Fitting an antibody to a charged, uneven site on a DUF6894 family protein

A surface that mixes charged side chains, exposed backbone and small nonpolar patches poses a chemical problem: a binder must cover the nonpolar parts while replacing the hydrogen bonds that the polar parts made with water. Such a site, on a DUF6894 family protein from Sphingomonas, was the target for an antibody Fv. All structures and effects on binding described here were a prediction model's presumably reasonable guesses, not measurements.

Target sequence: MPQFFLHLHECGRVTRDEEGFEFASVDDARQEAIRSARDIMCGTMHDGTLCLGCHIEVQDARGGPSFVVPFREAVRVSED

Starting antibody: VH: DVQLQESGPGLVKPSQSLSLTCSVTGYPFTEYDMINWIRQFPGNKLEWMGYILYSGRTNYNPSLKNRVSITRDTSKNQFFLKLNSVTAEDTARYYCTRLNSDGLYWGQGTLVTVSA VL: DIVMTQSQKFMSTSVGDRVSITCKASQNVNKLLAWYQQKPGQSPKLLIYSISTRDTGVPDRFTGSGSGTDFTLTINNMKSEDLADYFCQQNYIPPWTFGAGTKLELK

Predicted starting complex, target first:
Amino acid sequence: MPQFFLHLHECGRVTRDEEGFEFASVDDARQEAIRSARDIMCGTMHDGTLCLGCHIEVQDARGGPSFVVPFREAVRVSED
Amino acid sequence: DVQLQESGPGLVKPSQSLSLTCSVTGYPFTEYDMINWIRQFPGNKLEWMGYILYSGRTNYNPSLKNRVSITRDTSKNQFFLKLNSVTAEDTARYYCTRLNSDGLYWGQGTLVTVSA
Amino acid sequence: DIVMTQSQKFMSTSVGDRVSITCKASQNVNKLLAWYQQKPGQSPKLLIYSISTRDTGVPDRFTGSGSGTDFTLTINNMKSEDLADYFCQQNYIPPWTFGAGTKLELK
Repeated sequence: MPQFFLHLHECGRVTRDEEGFEFASVDDARQEAIRSARDIMCGTMHDGTLCLGCHIEVQDARGGPSFVVPFREAVRVSED
Repeated sequence: DVQLQESGPGLVKPSQSLSLTCSVTGYPFTEYDMINWIRQFPGNKLEWMGYILYSGRTNYNPSLKNRVSITRDTSKNQFFLKLNSVTAEDTARYYCTRLNSDGLYWGQGTLVTVSA
Repeated sequence: DIVMTQSQKFMSTSVGDRVSITCKASQNVNKLLAWYQQKPGQSPKLLIYSISTRDTGVPDRFTGSGSGTDFTLTINNMKSEDLADYFCQQNYIPPWTFGAGTKLELK
């Protein structure tokens, strides 16, 4: 099973995933990164903070990041 | 199958810039791909130089002190390494690698000698 | 930078032997430790990632072990095609760094 690590990048600070995940596909890793971004945004809303410039780095255990999921892309933002 | 081929001048004079091309064939390049540049010095020491993601996002080894840049031409499936202000200590075999969902692939490497 | 130390530059061995190559990281690299094999005239080849997971096509005689800062690549029943340089690498915190390598030689 491919192994992935989901690292959180917040305003230059990096919180590294130390446990990792085993996913059947890279698309599953993307969905978990989206879910994680949404969970974090929900949590920070209590402090009145929303970091659309933050991102999840999805790292393939074989050699490094495959891609990133920006928080802005994990949600739909409306300005009515 | 995925193939990577490094190319460029084999000899570069000190203080000039080293420019290399990585040509990638095989599977189409996707948002899940990453290209690294890694060099191997005489005596076998390996050094990671940096990567570029499909999105164009880069990350560089700080030991190279902003001398390095990695760029791409997605229409040609080519990736480029530029290393400025070279010295004899930059003499090495330069590799590009591709990480995708199927695995990690290495080119054969190209030798670059920096000599007056 | 995380320094990866392979204290043995050369190791003499014989076909059929069990060989253990060690690697020490200057700080915890979690699970993000890999081993590469490089035969003469060839590019490095990934053998083991995440400490103990063999890459596709790597024979069972190659095993990885360790945790935190201390890691071992073990070759059981050494074969002549296993004569090569072996490098450890961390990919936990950039810049990703390699050990200086251990060369296996025939006695």

Numbering runs sequentially along each chain. Antibody residues are marked heavy-chain or light-chain, and unmarked residues are the target's. Each round was compared with the parent, the best design up to that point.

Round 1 examined heavy-chain p.Met34Leu in CDR-H1 and light-chain p.Trp96Tyr in CDR-L3. Both original residues lay against target Gly64 and Pro65. Predicted binding was enhanced, and the pair was carried forward. The leucine kept both contacts, the tyrosine kept Gly64, and hydrogen bonds formed from the heavy-chain Asn100 backbone to Arg62 and from light-chain Asn91 to the Gly63 backbone. The more compact side chains may have let this target loop settle closer.

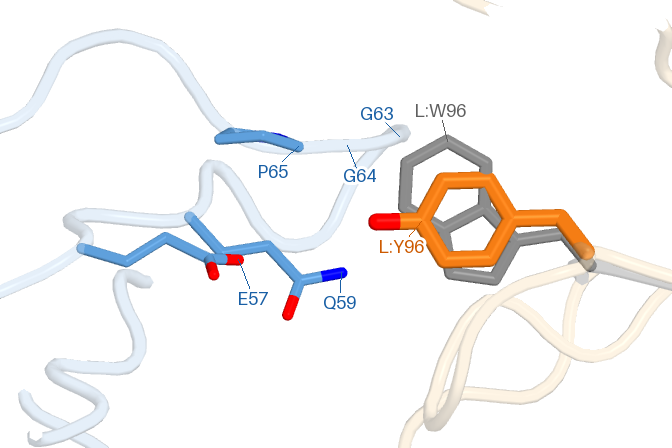
Light-chain p.Trp96Tyr near Gly64 and Pro65, with the old side chain gray, the new one orange and target residues blue. Here and below, any dashes link polar atoms that lie close in one sampled model; a bond that most other predictions lack is treated as absent in the text.

Round 2 combined heavy-chain p.Gly103Tyr in CDR-H3, where the glycine grazed Arg62, with light-chain p.Tyr49Phe, whose framework tyrosine rested on Ala61 and Arg62. When these were applied, predicted binding went down. The new tyrosine still only grazed Arg62. The phenylalanine kept the old contacts and reached Gln3, but light-chain Ser50 lost its hydrogen bond to that residue, perhaps a poor exchange.

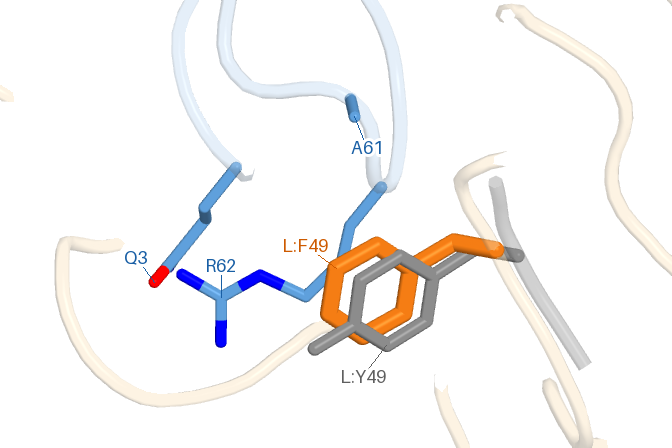
Light-chain p.Tyr49Phe beside Gln3, Ala61 and Arg62.

Round 3 introduced heavy-chain p.Tyr32His and light-chain p.Tyr49His. The first tyrosine, in CDR-H1, covered Val26 and Phe67 and hydrogen-bonded to Asp27 and Arg30; the second lay on Ala61 and Arg62. There was reason to expect much weaker binding. The model could not place the antibody reliably, so no new contacts could be read. The smaller, more polar histidines may have covered these surfaces poorly.

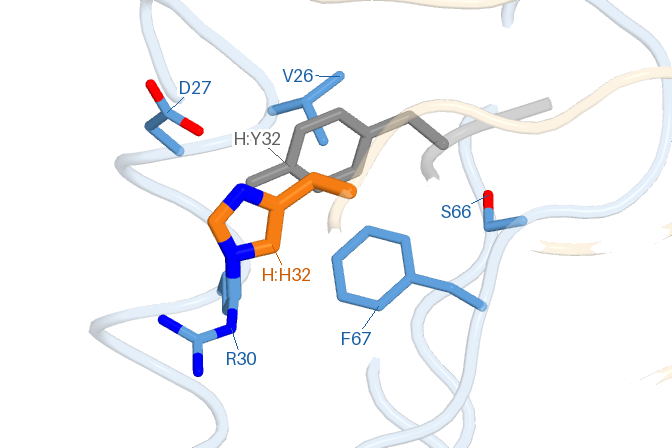
Heavy-chain p.Tyr32His with Val26, Asp27, Arg30 and Phe67.

Round 4 made light-chain p.Asn30Tyr in CDR-L1 and p.Ile93Asp in CDR-L3. The asparagine touched Glu18 and bonded to its backbone, while the isoleucine leaned on Arg16. Basically, predicted binding moved nowhere, and the parent stayed. The tyrosine hydrogen-bonded to Glu18, the aspartate formed a salt bridge with Arg16, and light-chain Lys31 formed one with Glu19. Such pairs may only have repaid the cost of shedding water.

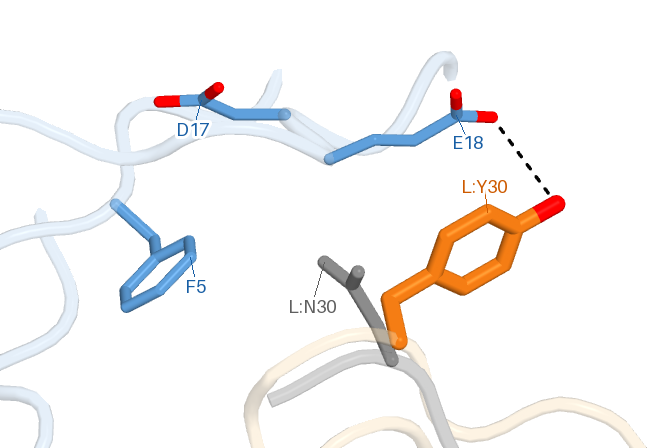
Light-chain p.Asn30Tyr near Asp17 and Glu18.

Round 5 examined heavy-chain p.Asp33Pro, where the aspartate brushed Ser66, and p.Leu53Ala in CDR-H2, where the leucine covered Pro65 and Phe67. Predicted binding was greatly diminished. The proline made no lasting contact, and the alanine touched Val68 instead. Heavy-chain Tyr32 lost Val26 and Asp27, and heavy-chain Glu31 lost its salt bridge to Arg30, suggesting that CDR-H1 had shifted against the target helix.

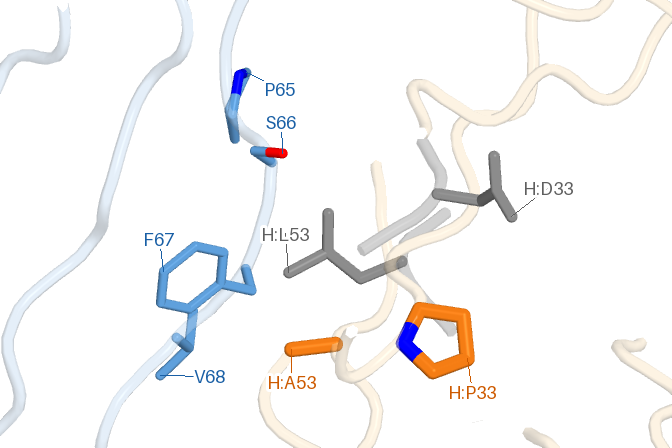
Heavy-chain p.Leu53Ala and p.Asp33Pro beside target residues Pro65 to Val68.

Round 6 altered CDR-L2 with light-chain p.Ser50Thr and p.Asp55Phe. The serine hydrogen-bonded to Gln3, and the aspartate lay just within reach of Arg62. With these applied, predicted binding fell steeply, and no dependable pose emerged. Crowding beside Gln3 or the loss of negative charge near Arg62 could have been responsible.

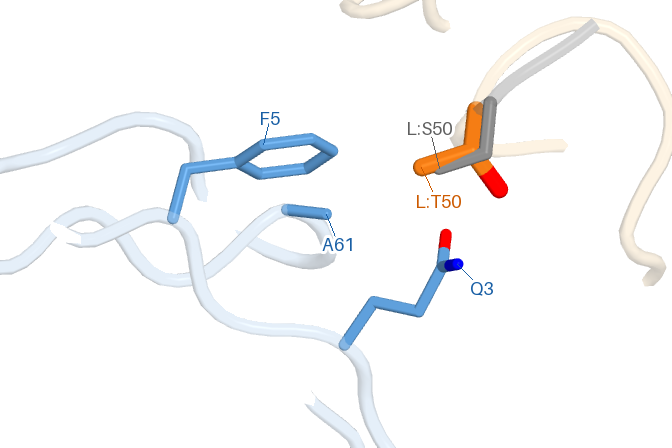
Light-chain p.Ser50Thr with Gln3, Phe5 and Ala61.

Round 7 placed heavy-chain p.Leu99Met and p.Gly103Ile in CDR-H3. The leucine sat against Asp60, Arg62 and Gly63, and the glycine skimmed Arg62. There was reason to expect far weaker binding, and the complex was too uncertain to interpret. Glycine permits backbone shapes that a branched residue resists, so the loop may have been strained, although the methionine could also have been at fault.

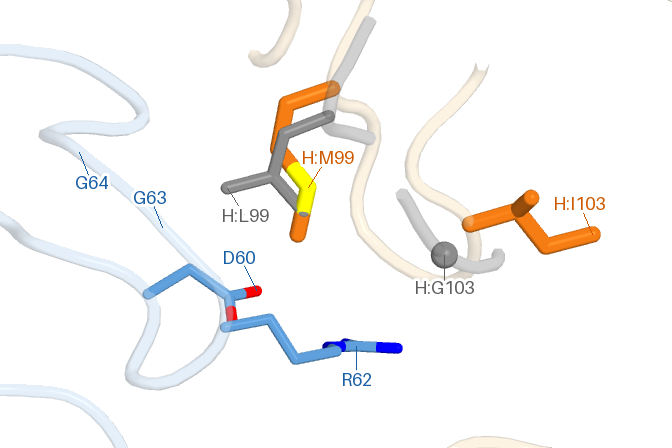
Heavy-chain p.Leu99Met and p.Gly103Ile near Asp60, Arg62 and Gly63.

Round 8 paired heavy-chain p.Asn100Tyr, at a residue whose backbone bonded to Arg62, with light-chain p.Ile93Asp, again at the isoleucine touching Arg16. The pair pushed predicted binding sharply downward and left no trustworthy pose. Since the aspartate had been tolerated alongside a different partner in round 4, suspicion fell on the tyrosine, which may have distorted CDR-H3.

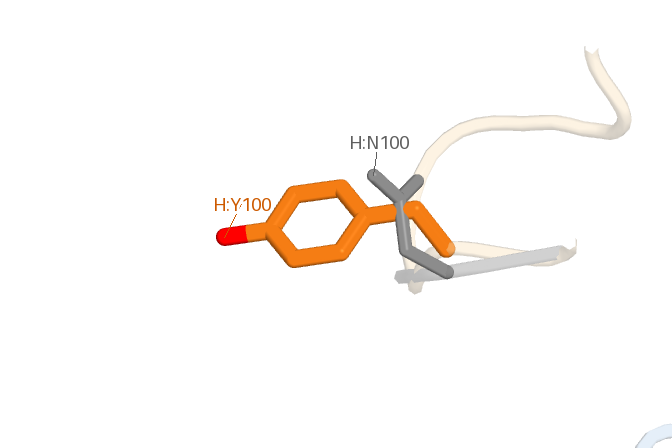
Heavy-chain p.Asn100Tyr laid onto the parent's pose, with no target residue near enough to draw.

Round 9 examined light-chain p.Lys31His and p.Ser50Gln. The lysine lay on Phe5 and bonded to the Glu19 backbone, and the serine bonded to Gln3. Modelled binding was severely diminished. The glutamine kept the Gln3 bond and added packing there and on Ala61, but the histidine scarcely reached Glu18. A lysine's long carbon chain and charged tip probably suited an aromatic ring flanked by acids better.

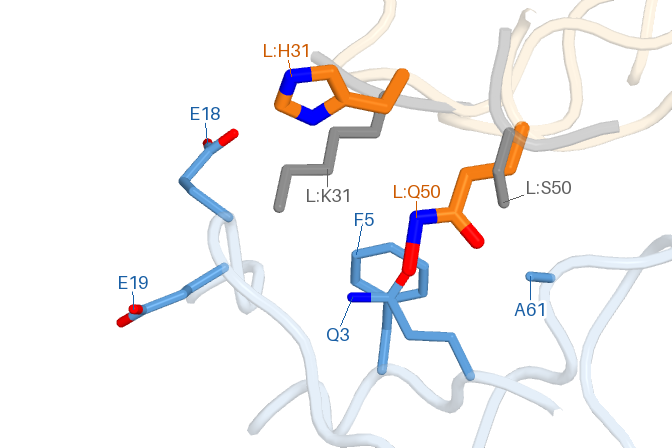
Light-chain p.Ser50Gln and p.Lys31His with Gln3, Phe5, Glu18 and Glu19.

Round 10 tried heavy-chain p.Asp102Ser and light-chain p.Pro94Tyr, whose original residues made only glancing contact with Arg62 and Arg16, respectively. Once they were applied, predicted binding went far down. The tyrosine gained a hydrogen bond to Glu57, but bonds from heavy-chain Tyr32 to Arg30 and from light-chain Asn91 to Gly63 disappeared. The proline may have been shaping CDR-L3, or the aspartate's charge may have mattered near Arg62.

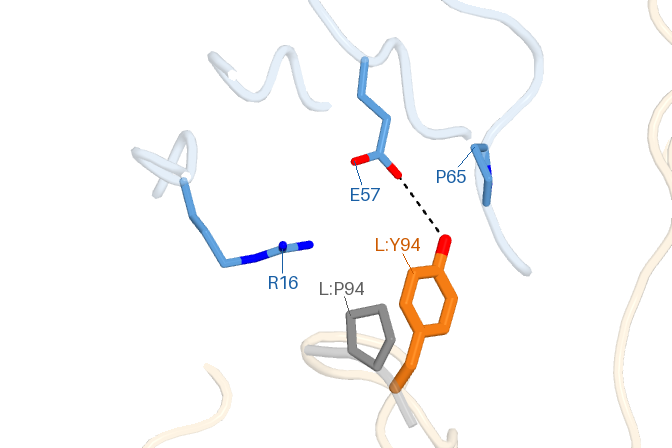
Light-chain p.Pro94Tyr with Arg16, Glu57 and Pro65.

Round 11 combined heavy-chain p.Arg57Tyr in CDR-H2, where the arginine lay on Val68, with light-chain p.Asn30Gly, at the asparagine bonded to the Glu18 backbone. There was reason to expect stronger binding, and this design became the parent. The new residues only brushed His55 and Glu18, respectively. However, light-chain Asn28 now hydrogen-bonded to Glu18, and light-chain Lys31 packed on Glu19 and formed a salt bridge with it. Glycine may have let CDR-L1 adjust, though round 4 had produced that salt bridge without a gain.

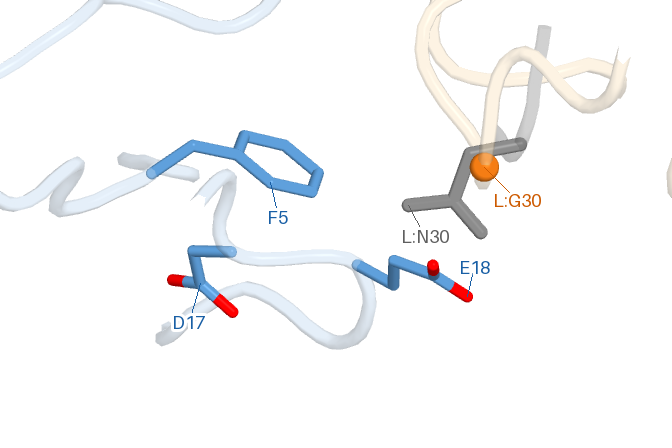
Light-chain p.Asn30Gly near Phe5, Asp17 and Glu18.

Round 12 introduced heavy-chain p.Tyr32Thr, at the tyrosine spanning Val26, Phe67, Asp27 and Arg30, and light-chain p.Tyr92Arg, at a CDR-L3 tyrosine that packed and hydrogen-bonded with Arg16 and Glu18. These drove predicted binding strongly downward. The threonine kept the nonpolar contacts but lost the hydrogen bonds. The arginine paired with Glu18 yet sat close to Arg16, where like charges presumably repelled.

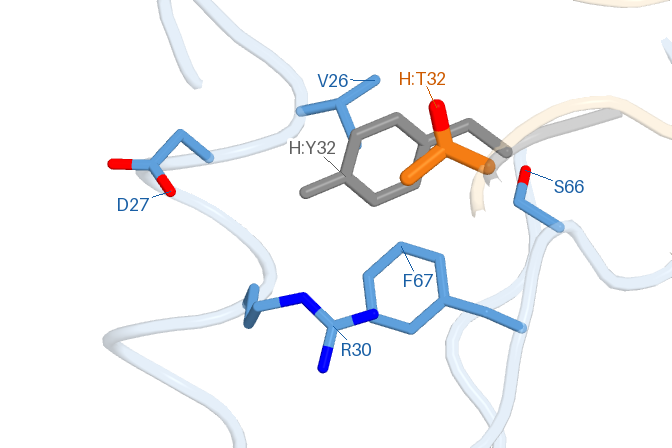
Heavy-chain p.Tyr32Thr with Val26, Asp27, Arg30 and Phe67.

Round 13 examined heavy-chain p.Ser55Ala, at a CDR-H2 serine with no consistent target contact, and light-chain p.Tyr92Phe, at the tyrosine against Arg16 and Glu18. Predicted binding was enhanced, and both changes were kept. The alanine stayed clear of the target. The phenylalanine gave up the Glu18 hydrogen bond but retained the packing and the backbone bond to Arg16, suggesting that the hydroxyl was dispensable. Heavy-chain Leu53 and Tyr57 gained contact with Ser66 and Val68, respectively, so either change could have helped.

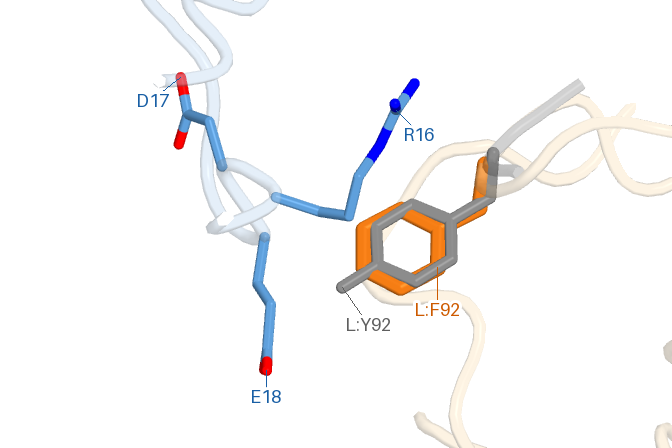
Light-chain p.Tyr92Phe beside Arg16, Asp17 and Glu18.

Round 14 made light-chain p.Asp55Leu, at the aspartate grazing Arg62, and p.Asn91Asp, at a CDR-L3 asparagine bonded to the backbones of Ala61 and Gly63. When they were applied, predicted binding dropped heavily. The leucine packed on Arg62, but the new aspartate kept only its own backbone's bond to Gln59. Unlike an amide, a carboxylate cannot donate hydrogen bonds to backbone carbonyls, which plausibly explained the lost bonds.

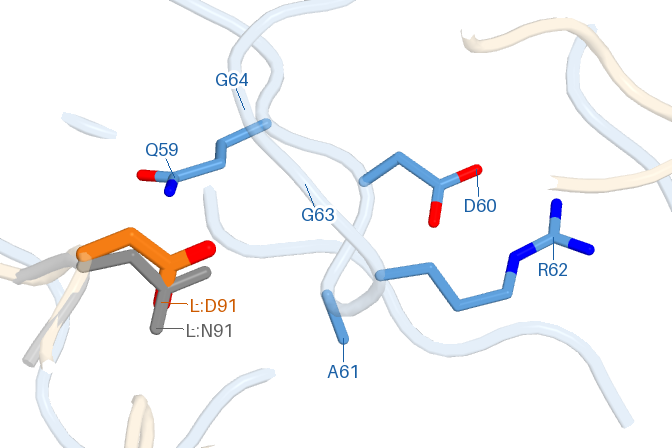
Light-chain p.Asn91Asp alongside target residues Gln59 to Gly64.

Round 15 combined heavy-chain p.Leu34Lys, at the leucine on Gly64 and Pro65, with light-chain p.Phe92Tyr, at the ring on Arg16 and Glu18. There was reason to expect much weaker binding. The lysine kept the packing and bonded to the Gly63 backbone, and the tyrosine regained its Glu18 bond, but heavy-chain Asn100 lost Arg62. Because earlier parents had carried this tyrosine, a partly buried lysine charge was the likelier cause.

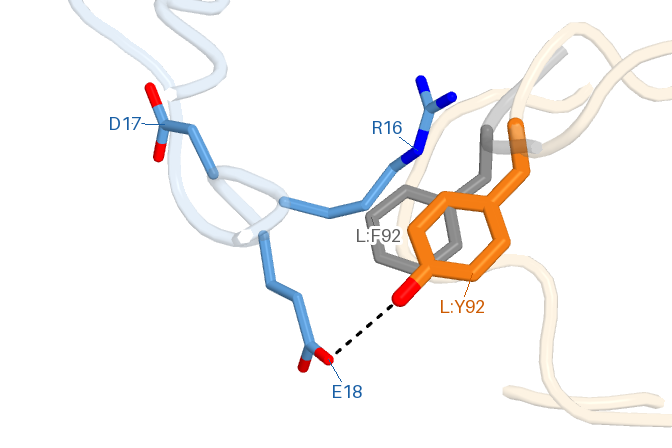
Light-chain p.Phe92Tyr with Arg16, Asp17 and Glu18.

Round 16 tried heavy-chain p.Tyr32Trp and p.Ser101Lys. The tyrosine held Val26, Phe67, Asp27 and Arg30, and its backbone now bonded to Ser66; the serine hardly reached Arg62. Basically, the pair pushed predicted binding downward. The lysine's backbone bonded to Arg62, while the tryptophan covered Val26, Arg30 and Phe67 without hydrogen bonds, and heavy-chain Glu31 lost its salt bridge. Extra ring area apparently did not replace the polar contacts.

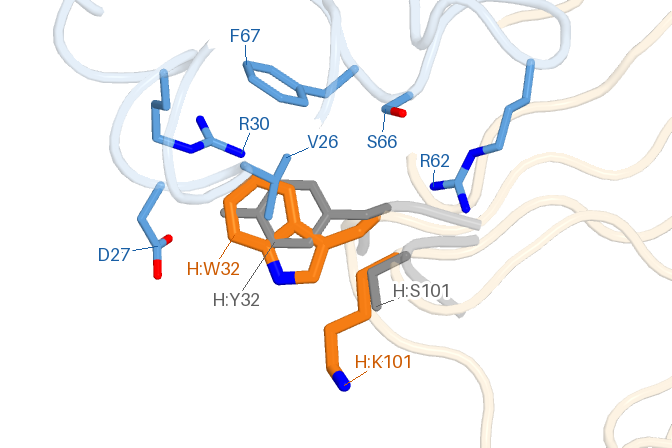
Heavy-chain p.Tyr32Trp and p.Ser101Lys with Val26, Asp27, Arg30, Arg62 and Phe67.

Round 17 examined heavy-chain p.Leu53Asn, at the leucine on Pro65 and Ser66, and light-chain p.Tyr49Leu, at the tyrosine on Ala61 and Arg62. Predicted binding was diminished. The asparagine traded packing for a bond to the Ser66 backbone, and heavy-chain Tyr57 left Val68. The new leucine kept the tyrosine's contacts. Lost nonpolar cover on the heavy-chain side was one possible reason.

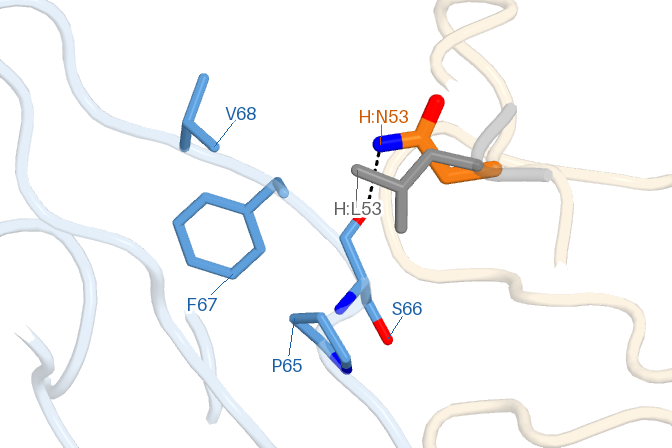
Heavy-chain p.Leu53Asn beside target residues Pro65 to Val68.

The best design was the one from round 13, carrying heavy-chain p.Met34Leu, p.Ser55Ala and p.Arg57Tyr with light-chain p.Asn30Gly, p.Tyr92Phe and p.Trp96Tyr. It was predicted to bind far better than the starting antibody, with a confidently modelled interface.

Final antibody: VH: DVQLQESGPGLVKPSQSLSLTCSVTGYPFTEYDLINWIRQFPGNKLEWMGYILYAGYTNYNPSLKNRVSITRDTSKNQFFLKLNSVTAEDTARYYCTRLNSDGLYWGQGTLVTVSA VL: DIVMTQSQKFMSTSVGDRVSITCKASQNVGKLLAWYQQKPGQSPKLLIYSISTRDTGVPDRFTGSGSGTDFTLTINNMKSEDLADYFCQQNFIPPYTFGAGTKLELK

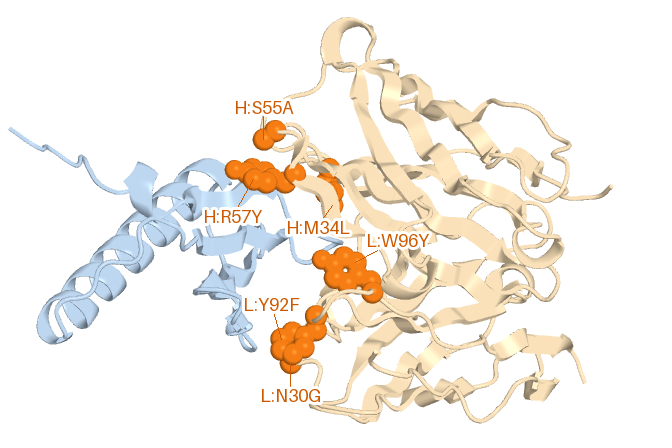
The final complex, with the target pale blue, the antibody pale orange and side chains that differ from the start as orange spheres.

Because changes came in pairs, preferences at single positions remained inferences. Around the target's Asp60 to Pro65 stretch, the predictions favored leucines at heavy-chain 34, 53 and 99, tyrosines at light-chain 49 and 96, and an amide at light-chain 91 to bond with exposed backbone. At the helix they favored heavy-chain Tyr32, offering a ring to Val26 and Phe67 and hydrogen bonds to Asp27 and Arg30. Along the Arg16 to Glu19 loop they favored light-chain Gly30, Lys31 and Phe92, with the small light-chain Ser50 facing nearby Gln3.

The predictions disfavored new charges at heavy-chain 34 and light-chain 91 and 92, bulk at heavy-chain 100 and 103, and loss of light-chain Pro94 or Asp55. Overall, they favored close, mostly uncharged packing that preserved existing backbone hydrogen bonds.